An antibody against a halobacterial nucleotide pyrophosphohydrolase

The target is a nucleotide pyrophosphohydrolase from Halobacteria, or possibly one domain of it. The site comprises a helix near its amino terminus, the loop that follows, and an acidic patch farther along the chain. The binder is an antibody Fv, numbered sequentially along each of its heavy and light chains.

Target sequence: MDEQDRVAAFVAEHGLETDLAYRVLDLESEVGEVAKEVATSTDYGEDPDATAIATDEVGDALFALLALADAADIDADAALDESLAKYESRIESSGDAGSGQQRPGRRRRIRM

Starting design: VH: QVQLVQSGAEVKKPGASVKVSCKASGYNFTTGLMHWVRQAPGQGLEWVGWILPKKGRTFYAQKFRGRVTMTRDTSISTAYMELSRLRSDDTAVYYCARYQMRGGRIEGQYWGRGTLVTVSS VL: QAVLTQPPSVSGAPGQRVTISCTGSSSNDVKLGGFHWYQQLPGTAPKLLIYGDNIRLSGVPDRFSGSKSGTSASLAITGLQAEDEADYYCQSWDLRTIGSVFGGGTQLTVL

Predicted starting complex, target first:
Amino acid sequence: MDEQDRVAAFVAEHGLETDLAYRVLDLESEVGEVAKEVATSTDYGEDPDATAIATDEVGDALFALLALADAADIDADAALDESLAKYESRIESSGDAGSGQQRPGRRRRIRM
Amino acid sequence: QVQLVQSGAEVKKPGASVKVSCKASGYNFTTGLMHWVRQAPGQGLEWVGWILPKKGRTFYAQKFRGRVTMTRDTSISTAYMELSRLRSDDTAVYYCARYQMRGGRIEGQYWGRGTLVTVSS
Amino acid sequence: QAVLTQPPSVSGAPGQRVTISCTGSSSNDVKLGGFHWYQQLPGTAPKLLIYGDNIRLSGVPDRFSGSKSGTSASLAITGLQAEDEADYYCQSWDLRTIGSVFGGGTQLTVL
């Protein structure tokens, strides 16, 4: 069973269905909790090497995203595949000699 | 007023298949999981699987994988469980069941009256 | 694969307290959800008494209570009455798959 199916089954088992707008807001909230954890664990930037993120905060964000995908009738695996193909194409395009894109600092041509 | 009305008793020979129906009324059939549970005579409860009626997704107990198929018809609010390659130890009462839910809280549970499936050699 | 183990039988006299245990035997890779408790009278479908380890359904007498410690759950019945004579099942589920599992059941006899 894929992870989206697990989340959909959990939502159905516990009667947690809600509208799509709430799923978007819930995801934003859970991602915000992860960001807050980075801020507090690093003492607001004073100790960037002390970054810590709790497993349950990542789990909450993942749950929210998969619940959103299922409510929107989007296959999360297929959506990820599409994004990976897009990123791979972007990497190949950035490697082309004709990109012309200048990069700050000591940037070089990407895949050219 | 939630009701789960199951099909009548069946007598089958080993090797045959049986399809049990469970017609739901009094709630939105597409919400929540429909569970199937069986109980052999004088034995305990055994979970068979669930179906998510909205999308027809299923998950089966390992013991029944390859022999059980759960389907539904949302237009008549009916769930189905088909068990194939029957053998004598499949003789049991087969129940459909679901929770009565409100906001992640269980307020009750609804069971069909059960369907006796007898497999006699 | 999760397994829930219950004693086959327990007994008590009217007015006494009895407990029924439910012990999860699972690998480190299996996580169980909340424990549910069912009462089954002869010839009837099971009736849910307690869900989520310790939450009683409306209409269930408060002499029924549930608790959990680690992978073990317990149903306690105080003030035992003749009508409590029944079979009792625990149930939980695998959080990975939202698949369910029942214990083998416990026959309660009221002496």

At the start, heavy L33, heavy W50 and light I98 lie against the target helix, and heavy H35 hydrogen-bonds to target E13. Heavy R57 and K55 form salt bridges with target D5 and D70, respectively. All structures and effects of substitutions are inferred by computation, not measured. Each design is made from, and compared with, the best so far, called the working design.

The first design combines heavy R57->K and M101->K. The arginine pairs with target D5, and the methionine rests on target H14 and G15. There is reason to expect that the pair makes binding stronger, and it enters the working design. Heavy K57 keeps the salt bridge, while heavy K101 keeps the methionine's neighbours and adds a hydrogen bond to the target E13 backbone. A polar residue may suit this spot better than methionine, but neither substitution can be credited alone.

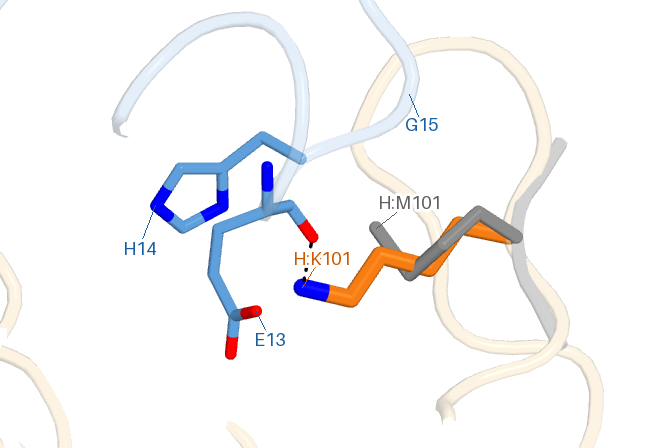
Heavy M101->K beside target E13, H14 and G15, with the old side chain gray, the new one orange and target residues blue. The close-ups each come from a single predicted structure, whose polar contacts are dashed; only those that persist from model to model count as bonds in the text.

Light W93->L replaces a ring that lies against target H14. With it applied, predicted binding is enhanced, and the leucine is carried forward. It sits against target E13, and hydrogen bonds appear from heavy K101 to target H14 and between the light L93 loop's backbone, at L95, and target R6. The smaller side chain probably lets the surrounding loops settle more favorably.

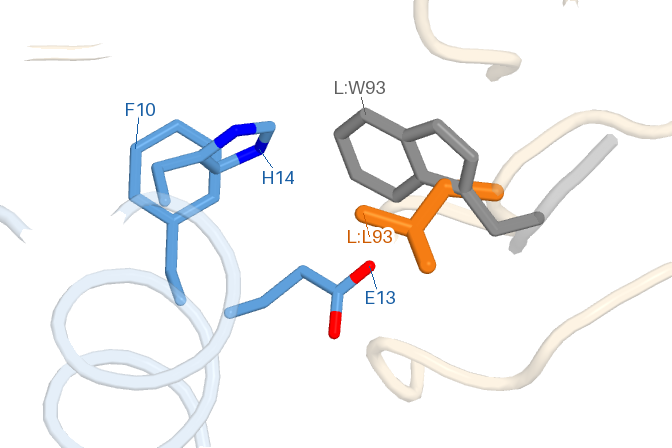
Light W93->L beside target F10, E13 and H14.

The next design pairs heavy K57->R, at the salt bridge to target D5, with light L95->I, whose backbone bonds to target R6. Relative to the working design, modelled binding deteriorates, so both are dropped. The arginine still pairs with D5, but the isoleucine only grazes R6. The lost backbone bond is a plausible cause, although the substitutions are not separated.

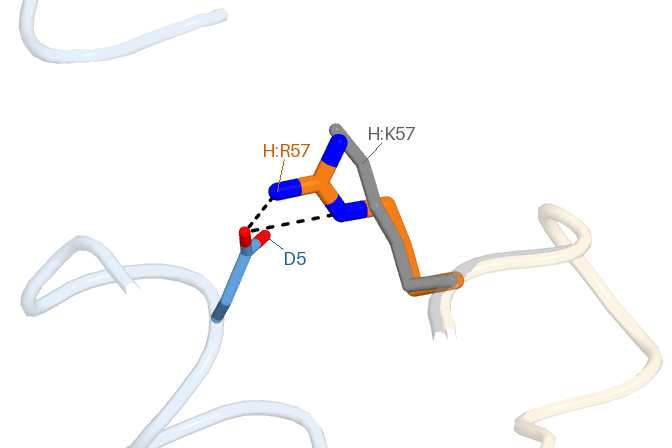
Heavy K57->R beside target D5.

Heavy K101->T and R102->N come together. The lysine hydrogen-bonds to target H14 and the E13 backbone, while the arginine just reaches target G15. There is reason to expect that binding becomes neither stronger nor weaker, and the working design stands. The threonine rests on H14, and the asparagine has no lasting contact. Neither positive charge seems essential.

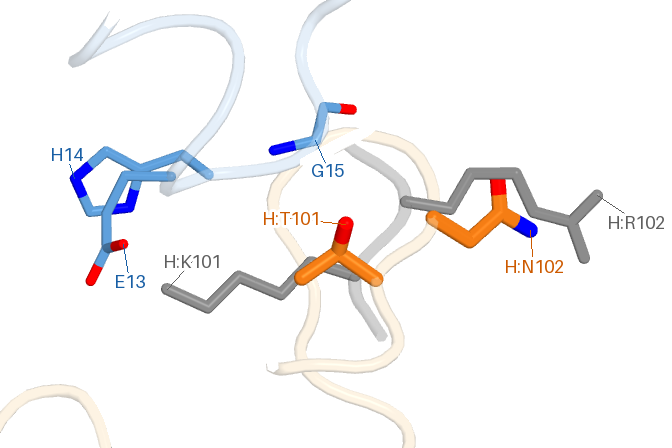
Heavy K101->T and R102->N beside target E13, H14 and G15.

Light R96->W alters a residue that meets target R6 through a backbone hydrogen bond. With it applied, predicted binding is greatly reduced, and the arginine stays. The tryptophan keeps that bond and leans on R6, but heavy K101 and G103 lose their hydrogen bonds to target E13, H14 and G15. The bulky ring may shift the antibody enough to disturb the other chain.

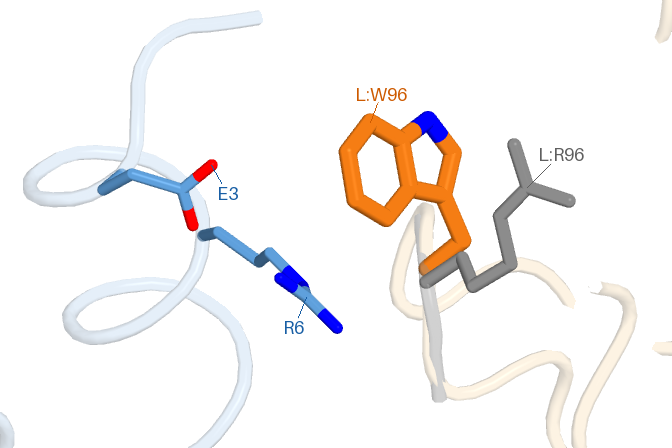
Light R96->W beside target E3 and R6.

Heavy K101->T is now made alone, removing the lysine that bonds to target E13 and H14. Against the working design, computed binding persists essentially unchanged, and the lysine is retained. The threonine touches H14 and bonds to the target G15 backbone, as heavy G103 loses its own bond there. This loop apparently has alternative arrangements of similar worth.

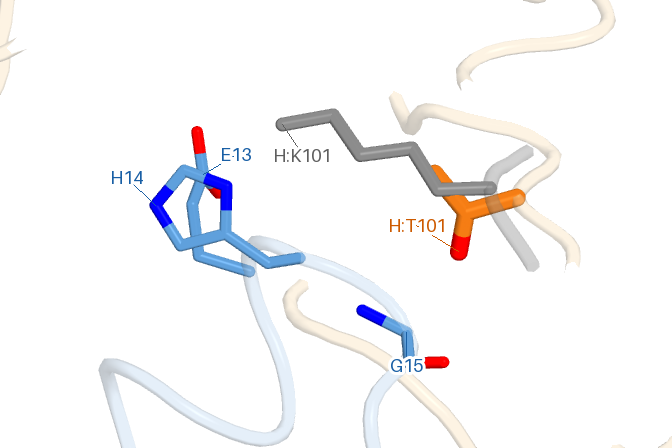
Heavy K101->T beside target E13, H14 and G15.

Another design joins heavy G104->S with light I98->L. The glycine bonds backbone to backbone with target H14, and the isoleucine nestles among target R6, A9, F10 and E13. The pair is expected to make binding much weaker and is set aside. The serine only brushes the target loop, the leucine loses R6 and E13, and heavy K101 loses its hydrogen bonds. Reduced backbone freedom, altered packing or both could be responsible.

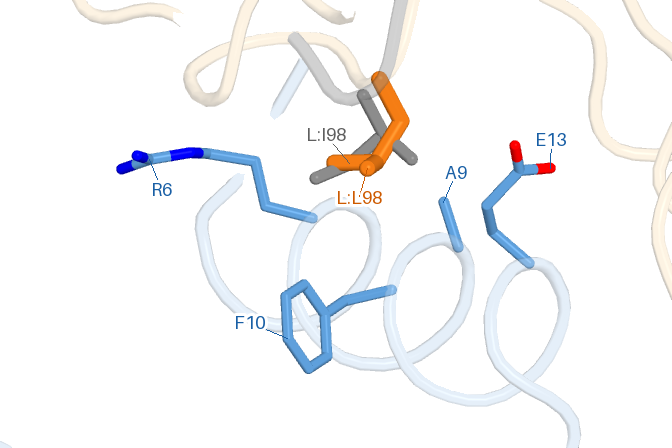
Light I98->L beside target R6, A9, F10 and E13.

Light I98->W puts a large aromatic ring where the isoleucine meets target R6, A9, F10 and E13. With this substitution, predicted binding is sharply reduced, and it is not kept. The complex cannot be modelled with confidence, so no new contacts can be described. Crowding against the helix is one possibility.

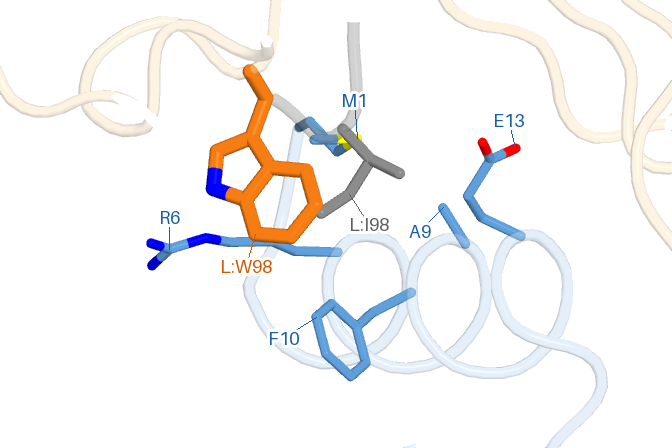
Light I98->W laid onto the working design's pose, beside target M1, R6, A9, F10 and E13.

Light I98->L alone keeps the size of the side chain on that same helical patch and moves its branch point. Relative to the working design, modelled binding deteriorates markedly, and isoleucine remains. Leucine touches target R6, A9 and F10 but loses E13, and heavy K101 no longer bonds to the E13 backbone. Shape appears to matter beyond hydrophobicity, and a large loss occurs even without heavy G104->S.

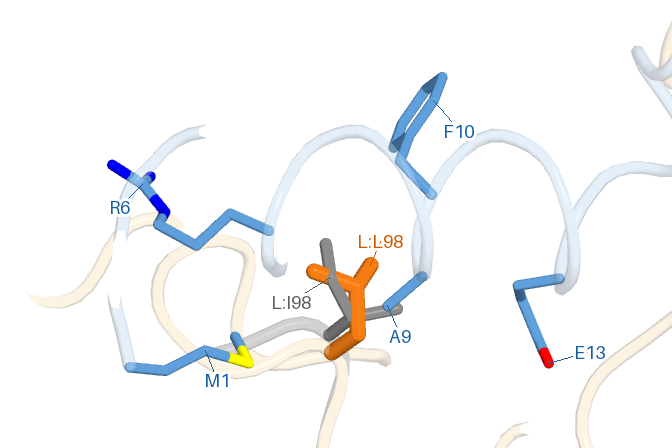
Light I98->L beside target M1, R6, A9, F10 and E13.

Light I98->Y offers the same patch a flat ring bearing a hydroxyl. There is reason to expect far weaker binding, and the working design is unchanged. Tyrosine reaches target A9, F10 and E13 but not R6, and heavy L33 parts from A9. Touching E13 is evidently not enough, which suggests that the fit across the whole patch counts.

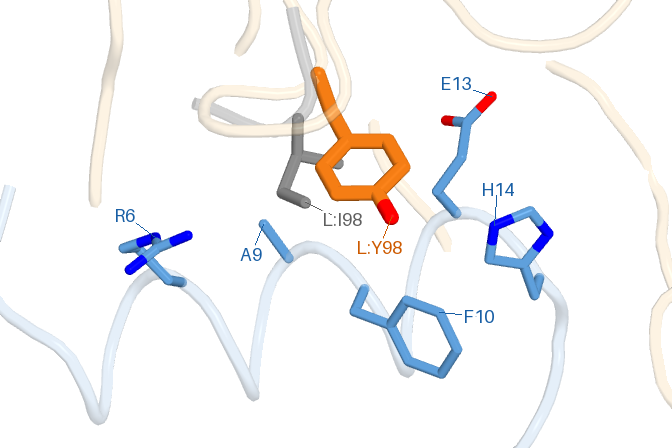
Light I98->Y beside target R6, A9, F10, E13 and H14.

Heavy Y99->N is combined with light S100->W. The tyrosine lies against target E13, while the serine makes no consistent contact. With both applied, predicted binding is enhanced, and they join the working design. Each new side chain hydrogen-bonds to E13, although heavy K101 loses its bond to the E13 backbone and light R96 its backbone bond to target R6. Amide and indole donors suit a carboxylate, which probably explains the gain, but their separate shares are unknown.

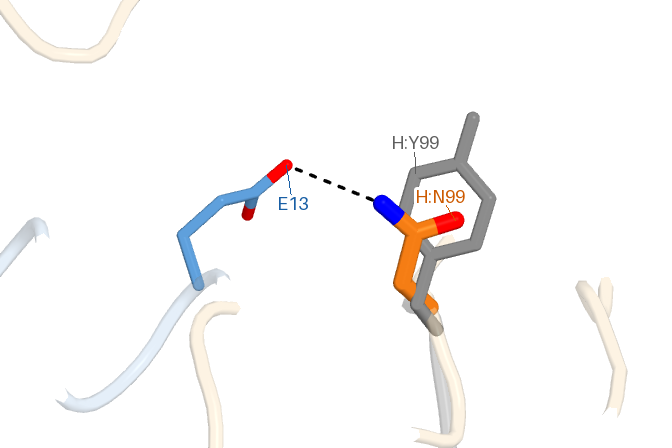
Heavy Y99->N beside target E13.

Heavy K101->G and R102->N remove a lysine that now bonds to target H14 and an arginine that skims target G15. Compared with the new working design, computed binding remains about the same, and neither is adopted. Both new residues make only glancing contact. Elsewhere, light R96 regains its bond to target R6, light W100 presses on target E13, and heavy K55 loses its bond to the target D70 backbone. These shifts may offset one another.

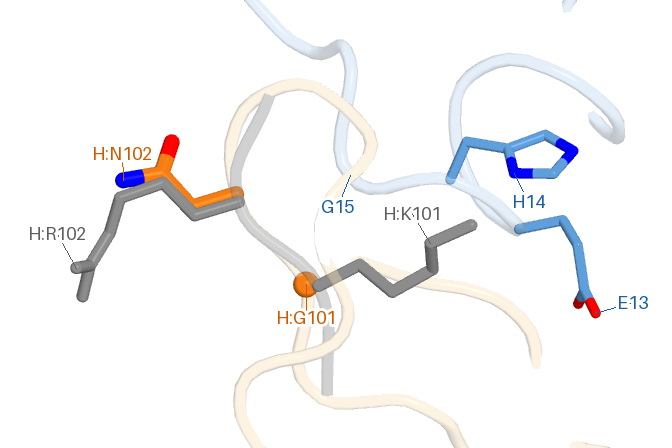
Heavy K101->G and R102->N beside target E13, H14 and G15.

Heavy L33->W enlarges a residue resting on target A9, A12 and E13. This is expected to make binding much weaker, so the leucine stays. Tryptophan bonds to the A12 backbone but gives up A9, and heavy G32 loses its backbone bond to target E17. The small alanines likely invite a close approach that the ring obstructs.

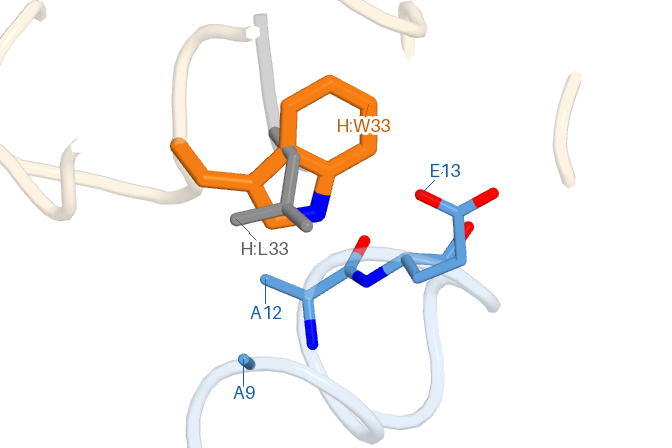
Heavy L33->W beside target A9, A12 and E13.

Heavy K57->M removes the charge paired with target D5. With it applied, predicted binding is maintained, and the working design keeps its lysine. Methionine still lies against D5, while heavy K55 takes up a salt bridge to D5 and gives up the one to target D73. That rearrangement may cover for the missing charge.

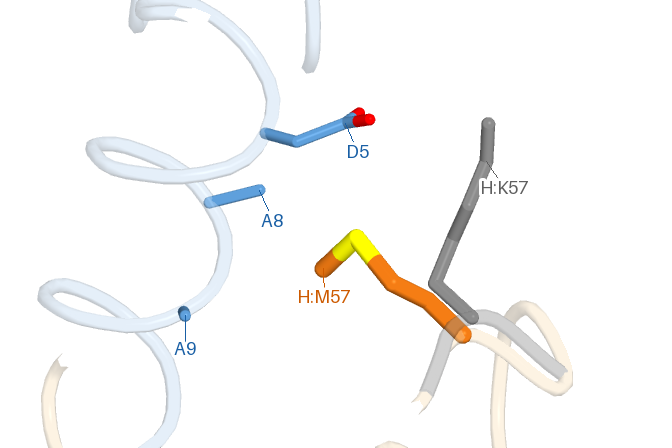
Heavy K57->M beside target D5, A8 and A9.

Light I98->W returns, now alongside heavy N99 and light W100, with the isoleucine still touching target R6, A9, F10 and E13. Relative to the working design, modelled binding deteriorates severely, and the substitution is discarded. The ring contacts A9 and F10 and bonds to the R6 backbone, but it misses E13, and heavy N99 loses its bond to that glutamate. The added bulk seems to upset the fit along the helix.

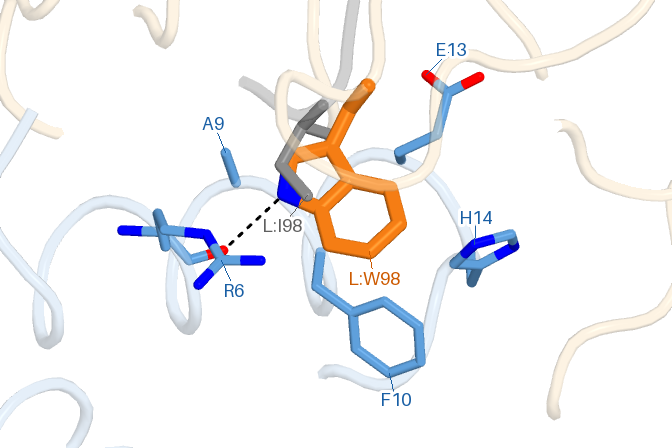
Light I98->W beside target R6, A9, F10, E13 and H14.

Light R96->Q shortens and neutralizes a side chain lying against target R6. There is reason to expect neither stronger nor weaker binding, and the working design stands. Glutamine only brushes target M1 and R6, so the arginine's contact probably contributes little.

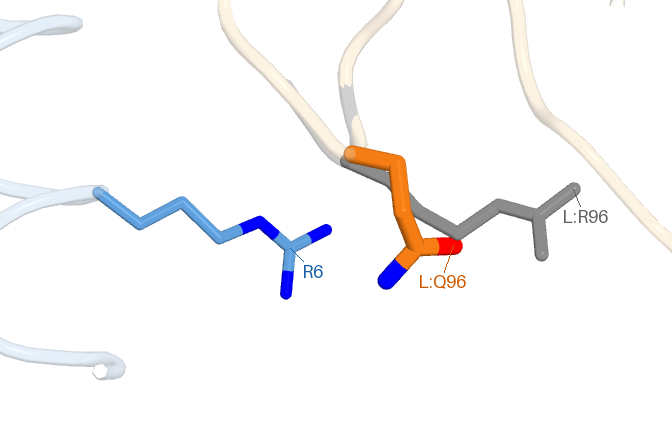
Light R96->Q beside target R6.

The best design overall carries heavy R57->K, Y99->N and M101->K with light W93->L and S100->W. It is predicted to bind far better than the starting design, and its interface is modelled with confidence.

Final design: VH: QVQLVQSGAEVKKPGASVKVSCKASGYNFTTGLMHWVRQAPGQGLEWVGWILPKKGKTFYAQKFRGRVTMTRDTSISTAYMELSRLRSDDTAVYYCARNQKRGGRIEGQYWGRGTLVTVSS VL: QAVLTQPPSVSGAPGQRVTISCTGSSSNDVKLGGFHWYQQLPGTAPKLLIYGDNIRLSGVPDRFSGSKSGTSASLAITGLQAEDEADYYCQSLDLRTIGWVFGGGTQLTVL

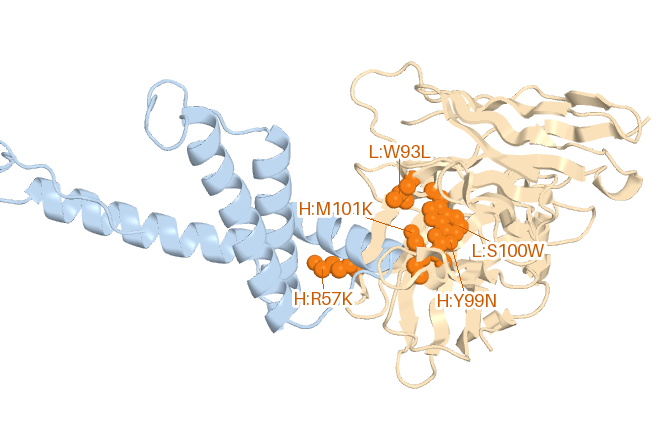
The whole final complex, with the target pale blue, the binder pale orange and side chains that differ from the start as orange spheres.

The predictions favor a close aliphatic fit on the target helix and hydrogen-bond donors around target E13. Isoleucine at light 98 is the clearest preference, and leucine outperforms tryptophan at heavy 33 and light 93. Heavy H35, heavy N99 and light W100 supply the donors, the latter two supported only as a pair. Heavy K55 and K57 meet the target's aspartates, though methionine serves about as well at heavy 57. Heavy 101 and 102 and light 96 tolerate smaller, uncharged residues. The predictions argue against leucine, tyrosine or tryptophan at light 98, and against tryptophan at heavy 33 or light 96, where a new local contact comes with the loss of others across the interface.